# Side-chain swaps in a nanobody directed at a Nitrososphaera META domain protein

The target was a META domain protein from Nitrososphaera: MKGNSNATNEELTAYAWQMRSFSLDGHDIIDVRDYEIALSVNRTQIDGRICNGFGGSVQYVNSSTIKGQQIAFTTALCTAPTRGPIMMEVEDAFKNGLNNGMTISKEGDTLVLKDVVTNSTFTYGKPQQ

The starting nanobody, numbered sequentially rather than by an antibody scheme, was: QVQLVESGGGLVQAGGSLRLSCAASGIISSINIMGWYRQAPGKERELVAGILSRSNITYYADSVKGRFTISRDNAKNTVYLQMNSLKPEDTAVYYCAAFRLLGKLTEYWGQGTQVTVSS

The predicted pose of the binder on its target:
């Protein structure tokens, strides 16, 4: 039995989450541990950084699925030479997930968000060091 | 609504250090992100460092990692940028920015402070 109940506020706030991997459309896992992509979330609020900083509210649309509410991103250029294109792809997919709805679950020390429409998957762990 | 006042810029030799300060005033309770940006002549303004108000997550441009540190003093509503191991390529006008992220992006910018790093 996994992932069907709401994560508690304590589970969600356990760490300043760092993204470990990204999977676009359920295919090809990309390791992003060195990209410094961070998430802070509780039962009502979400903020973080992918390329840009972002923040807003979350609304549970069922027991394990959130949608973003009043979300905005800063507008800095994401032009890092080696990782910029991947970070833009992650950011675009994450925006889509907040609009489509994402399941959110905690499995041990990982937090997993998955877009219910596209299957894009964002896997976070506790901060390194 | 929000006023940002930078200080601490100046002329410094390569390898030196400077500390920038940004004092925020006004209706600041809804500010989600504060940060530092810089713009050199003929270039687009670029991110230097940011700090998220709720979580205190910090982040940096690749070009400044390990050399610059952003921090915040909540009691003084002030954000700092400690700049170490400065290089001539760090020469720019440095801007403090504050962002309100409530369904739309609202940006507040300081007037900027010049940092010049001589070789």
């Amino acid at each position: 039995m996994k992932g069907n109940s709401n994560a508690t506020n304590e589970e969600l706030t356990a760490y300043a989450w760092q993204m470990r991997s990204f999977s676009l459309d359920g295919h090809d896992i990309i390791d992003v541990r060195d990209y410094e992509i961070a998430l802070s979330v509780n039962r009502t609020q979400i903020d973080g950084r992918i390329c840009n900083g972002f923040g807003g509210s979350v609304q549970y649309v069922n027991s394990s699925t959130i949608k973003g509410q009043q979300i905005a991103f800063t507008t800095a250029l994401c032009t890092a030479p080696t990782r910029g294109p991947i970070m833009m792809e992650v950011e675009d997919a994450f925006k889509n997930g907040l609009n489509n709805g994402m399941t959110i679950s905690k499995e041990g020390d990982t937090l997993v968000l998955k877009d219910v429409v596209t299957n894009s998957t964002f896997t976070y762990g506790k901060p390194q060091q | 609504q929000v006023q940002l006042v930078e200080s601490g810029g100046g002329l410094v030799q390569a390898g030196g250090s400077l500390r920038l300060s940004c004092a925020a005033s006004g209706i600041i309770s809804s500010i989600n992100i504060m940060g530092w940006y810089r713009q050199a002549p003929g270039k687009e303004r670029e991110l230097v460092a940011g700090i998220l108000s709720r979580s205190n997550i910090t982040y940096y441009a690749d070009s400044v990692k390990g050399r610059f540190t952003i921090s915040r003093d909540n009691a003084k509503n002030t954000v700092y940028l400690q700049m170490n191991s400065l290089k001539p390529e760090d020469t720019a006008v440095y801007y403090c920015a504050a962002f309100r992220l409530l369904g739309k992006l609202t940006e507040y910018w300081g007037q900027g402070t010049q940092v010049t790093v001589s070789s």

All structures and outcomes below were computed predictions, not laboratory measurements.

## Y59V

In simulations of the complex, the Y59V mutant bound far less favorably than the starting design. Tyr59, in the binder's CDR2, had rested against target Arg49, whereas the valine mutant could not be placed reliably. An aromatic ring offers arginine a broad face, which the short valine probably could not replace.

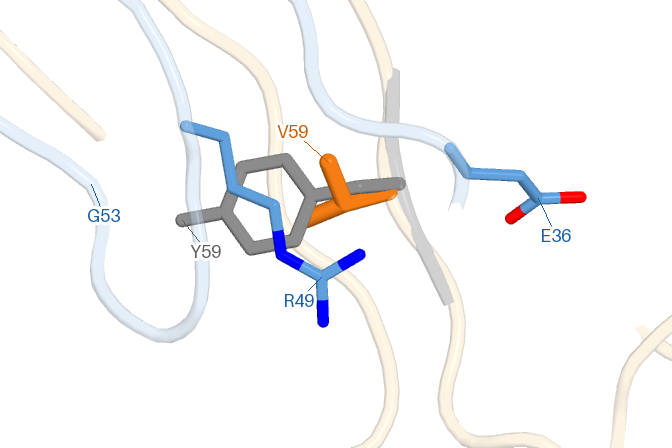
Y59V laid onto the earlier pose, with the old side chain gray, the new one orange, and target Glu36, Arg49 and Gly53 blue. In every panel, a dashed line is a polar contact in that particular model; a bond that most other predictions lack is treated as absent in the text.

## L52A/S55D

When L52A/S55D was made, predicted binding fell sharply. In CDR2, Leu52 had covered target Asp47 and Gly48, while Ser55 only grazed target Ser40 and Asp47. No dependable pose emerged. Alanine may have left a gap, or the new aspartate may have repelled Asp47, but the effects could not be separated.

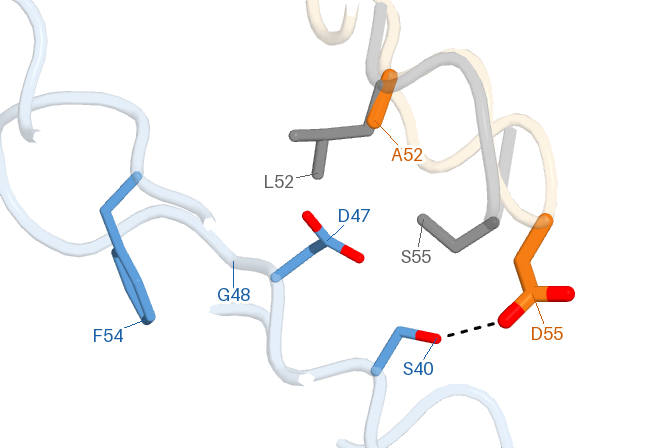
L52A/S55D beside target Ser40, Asp47, Gly48 and Phe54.

## K104L

Mutant K104L had higher predicted affinity than the starting design and became the running best. Lysine and leucine at this CDR3 position both made only marginal contact with target Ala72, so the contacts did not explain the gain.

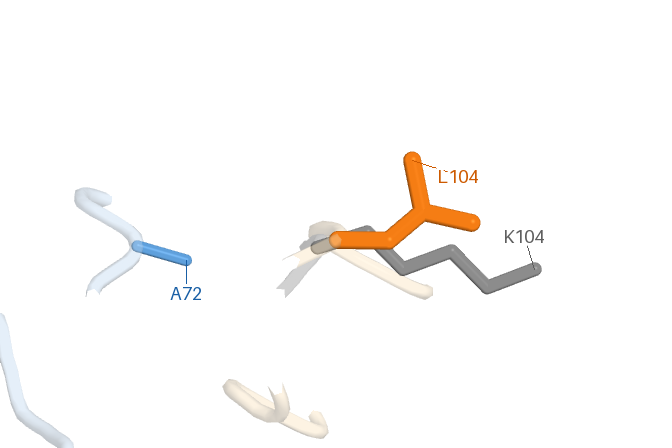
K104L beside target Ala72.

## G103Y

For G103Y, the prediction was greatly reduced binding. The backbone of CDR3 Gly103 had formed a hydrogen bond with the backbone of target Gln70, and the mutant's placement was uncertain. Glycine permits close approaches and backbone angles that a bulky tyrosine may have ruled out.

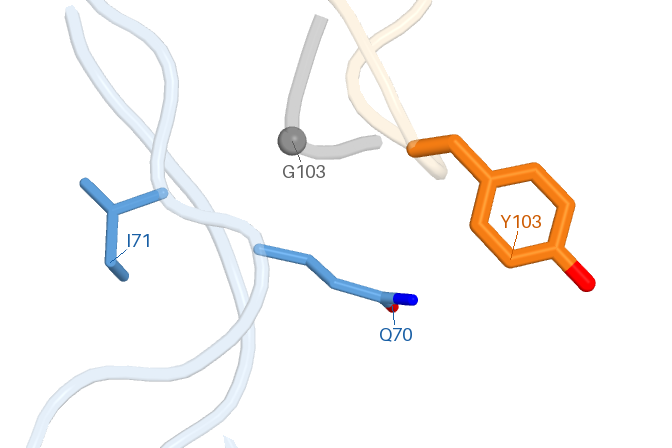
G103Y with target Gln70 and Ile71.

## L52K/R54L

The modelled L52K/R54L mutant bound far less favorably than the running best. Arg54, in CDR2, had hydrogen-bonded to target Ser40, lain against Gln45 and formed a salt bridge with Asp47. The swaps removed that arginine and put a charge where binder Leu52 had covered target Asp47 and Gly48. No reliable complex resulted, and this mutant alone could not show which change mattered.

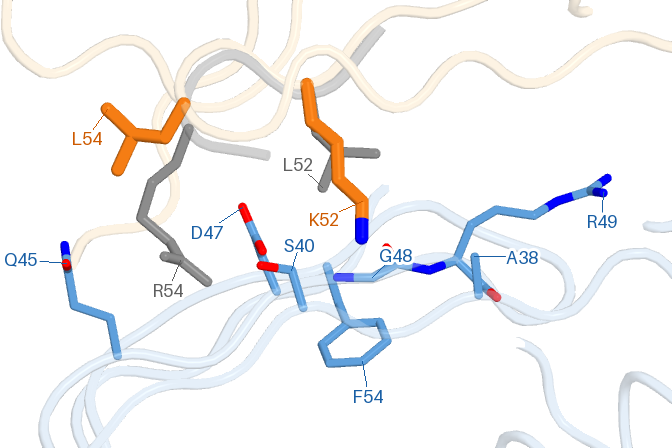
L52K/R54L laid onto the earlier pose, near target Ser40, Gln45, Asp47 and Gly48.

## R54Y

With R54Y in place, predicted binding went down. The tyrosine lay against target Ser40, Gln45 and Asp47 and hydrogen-bonded to Asn42, while binder Ile57 gained contact with target Ala16. These additions apparently did not make up for losing arginine's salt bridge and its hydrogen bonds to Ser40.

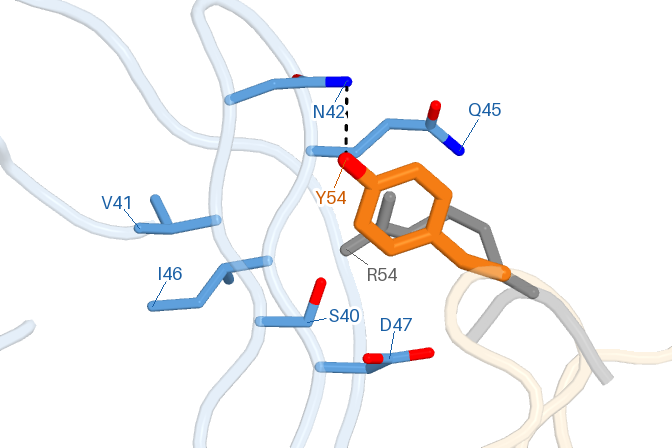
R54Y among target Ser40, Asn42, Gln45 and Asp47.

## R54L

Mutant R54L had a predicted affinity similar to that of the running best and was not kept. Leucine gave up arginine's polar contacts but settled against target Gln45, Ile46 and Asp47. The backbones of binder Leu54 and Ser55 now hydrogen-bonded to target Asp47, and binder Ile57 reached target Ala16. The salt bridge therefore seemed replaceable, which pointed to Lys52 as the likely liability in L52K/R54L.

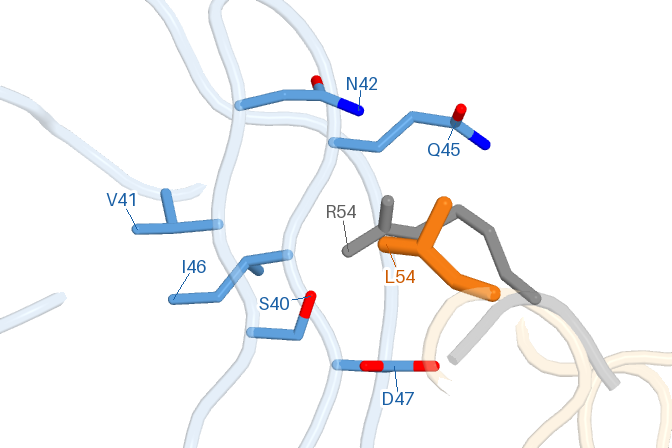
R54L among target Ser40, Gln45, Ile46 and Asp47.

## G103A

The prediction for G103A was reduced binding. The complex was too uncertain to show whether the backbone hydrogen bond to target Gln70 survived. The penalty was smaller than with tyrosine, but it suggested that even a methyl group crowded or strained this part of CDR3.

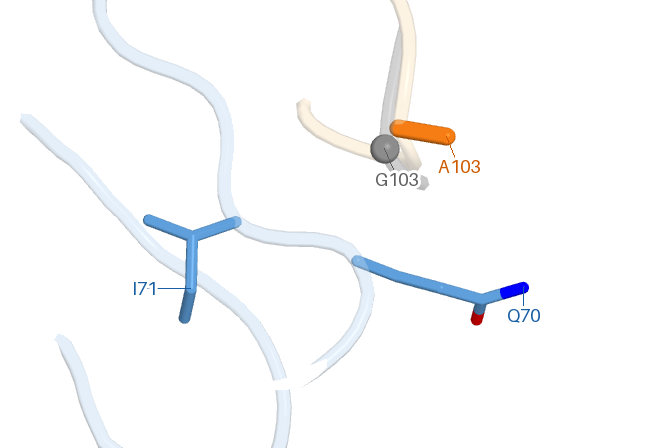
G103A with target Gln70 and Ile71.

## I33V/F99V

In simulation, I33V/F99V bound much less favorably than the running best. Ile33 in CDR1 had sat against target Gly53, and Phe99 in CDR3 against target Thr74. Both swaps kept hydrophobic character but reduced size, and no trustworthy pose was found. One or both valines may have been too short to reach the target.

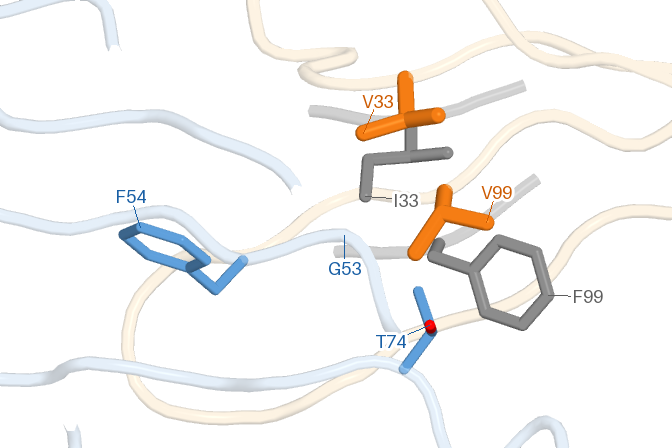
I33V/F99V near target Gly53, Phe54 and Thr74.

## I33T/L52T

When I33T/L52T was introduced, computed binding dropped steeply, and the binder's position became unclear. Binder Ile33 and Leu52 had lain over target Gly53 and Gly48, respectively. Glycines leave a strand's backbone open to cover by nonpolar side chains, a role that the smaller, polar threonine plausibly filled poorly at either or both sites.

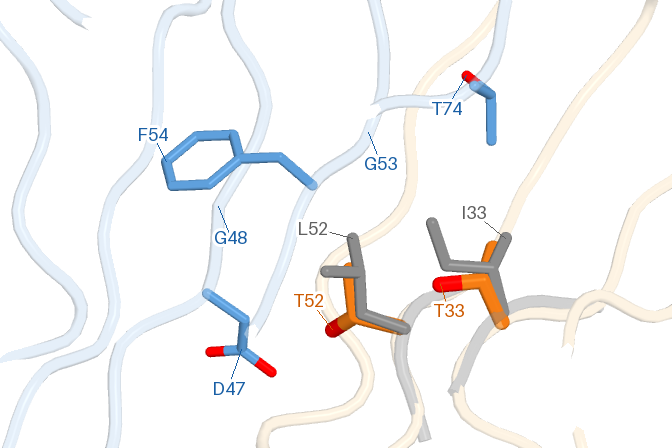
I33T/L52T laid onto the earlier pose, near target Asp47, Gly48, Gly53 and Phe54.

## R54M/L102N

Mutant R54M/L102N had higher predicted affinity and became the running best, carrying both swaps forward alongside K104L. In place of arginine's salt bridge and hydrogen bonds, binder Met54 stretched across target Ser40, Gln45, Ile46 and Asp47. As with leucine, the binder backbone at positions 54 and 55 hydrogen-bonded to Asp47, and binder Ile57 met target Ala16.

In CDR3, residue 102 only brushed target Gln70 before and after the swap. The contacts thus suggested a benefit from the flexible methionine, which rested on Ser40 where leucine had not, but neither swap was tested alone.

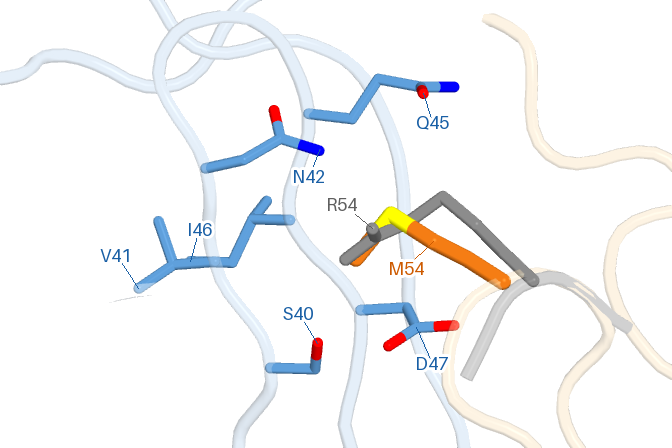
R54M among target Ser40, Gln45, Ile46 and Asp47.

## L52Y

L52Y was predicted to weaken binding severely. Binder Leu52 had fitted against target Asp47 and Gly48, whereas tyrosine yielded no convincing arrangement. Together with the paired swaps to alanine, lysine and threonine, this suggested a snug site suited to a medium-sized aliphatic residue.

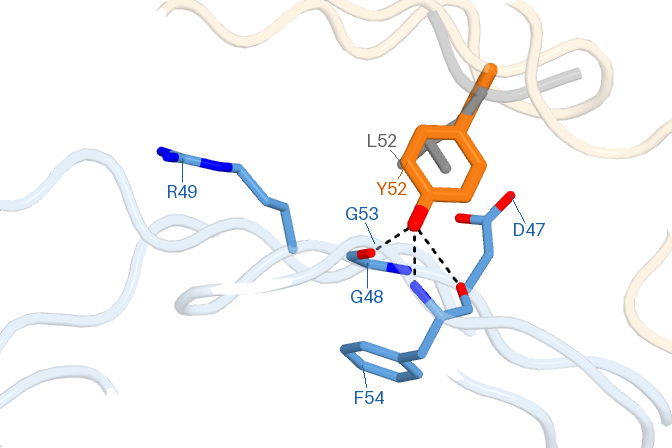
L52Y near target Asp47, Gly48 and Arg49.

## Y59Q/G103T

The simulated Y59Q/G103T mutant bound far less favorably than the running best and could not be positioned with confidence. It removed the binder's ring from beside target Arg49 and added a branched side chain where the binder's backbone had met target Gln70. Single swaps at both positions had already fared poorly, so either could have been responsible.

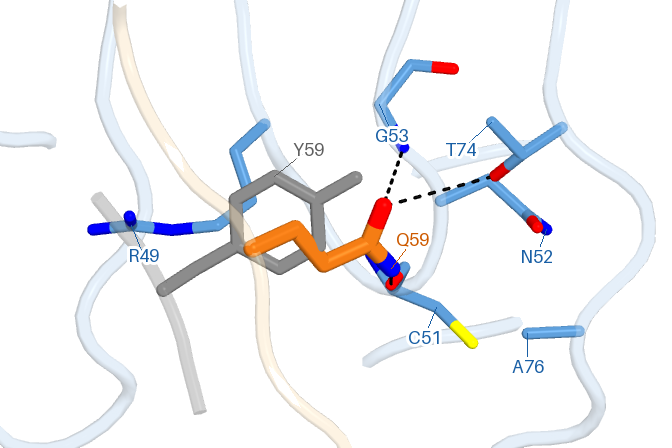
Y59Q near target Arg49, Gly53 and Thr74.

## L101F

When L101F was made, predicted binding went up, and the mutant became the running best. Leu101 in CDR3 had touched target Phe54, Gly55 and Ala72, whereas phenylalanine lay along the target loop of Gln70, Ile71 and Ala72. CDR1 picked up the strand contacts, with binder Asn32 meeting target Gly55 as well as Ala72, and binder Ile33 meeting target Phe54.

Binder Gly103 lost its hydrogen bond to target Gln70, and binder Ile57 and Leu105 lost contact with target Leu39 and Thr74, respectively. The broader ring and the added CDR1 packing presumably outweighed these losses.

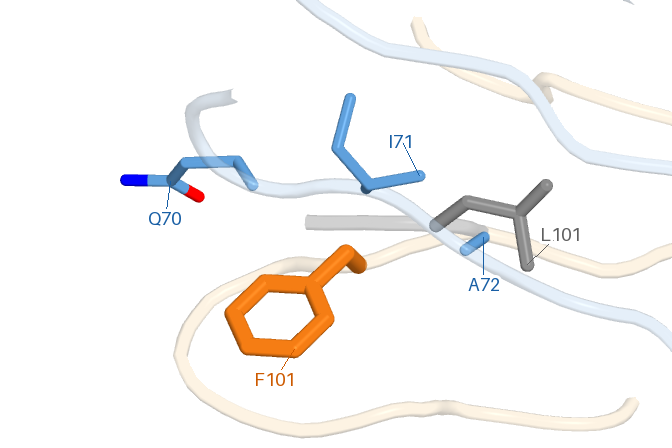
L101F with the old binder laid onto the new pose, beside target Gln70, Ile71 and Ala72.

## M54T

Mutant M54T had far lower predicted affinity than the running best. Binder Met54 had spanned target Ser40, Gln45, Ile46 and Asp47, while threonine gave no well-defined complex. Short and branched near the backbone, it probably lacked the reach of the other residues tried there.

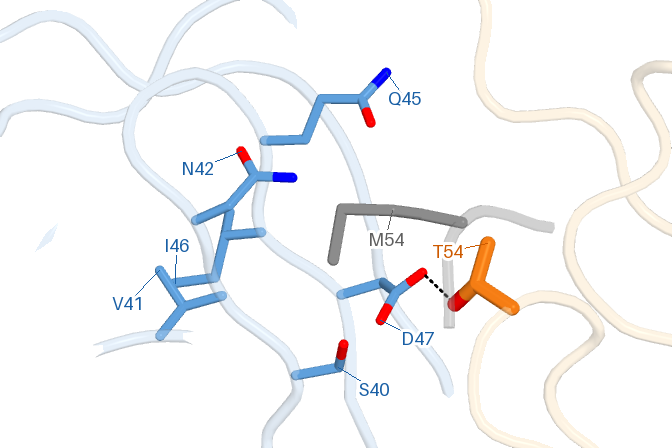
M54T among target Ser40, Gln45, Ile46 and Asp47.

## The final design and what the predictions favored

The best design overall carried R54M/L101F/L102N/K104L, had a confidently modelled interface and was predicted to bind far better than the start. Its sequence was: QVQLVESGGGLVQAGGSLRLSCAASGIISSINIMGWYRQAPGKERELVAGILSMSNITYYADSVKGRFTISRDNAKNTVYLQMNSLKPEDTAVYYCAAFRFNGLLTEYWGQGTQVTVSS

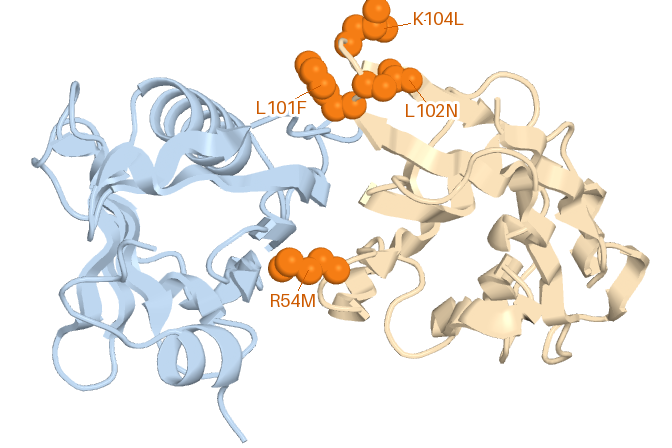
The final complex, with the target pale blue, the binder pale orange and side chains that differ from the start as orange spheres.

The predictions favored a binder that covered the target's strands with closely fitting hydrophobic and aromatic side chains: Leu52 over target Asp47 and Gly48, Tyr59 against target Arg49, and probably Ile33 over target Gly53. At binder position 54 they favored reach and flexibility, with no need for charge. Methionine featured in the best design, arginine and leucine were comparable, and tyrosine and especially threonine fared worse.

Against the target loop from Gln70 to Thr74, the predictions favored an aromatic ring at binder position 101 and probably at 99, although positions 33 and 99 were changed only in paired swaps. Leucine was preferred to lysine at binder position 104, for reasons that remained unclear. The changes to avoid were shrinking the main packing residues, placing bulk or polarity at position 52, and replacing Gly103, though that glycine was tested only before L101F removed its hydrogen bond.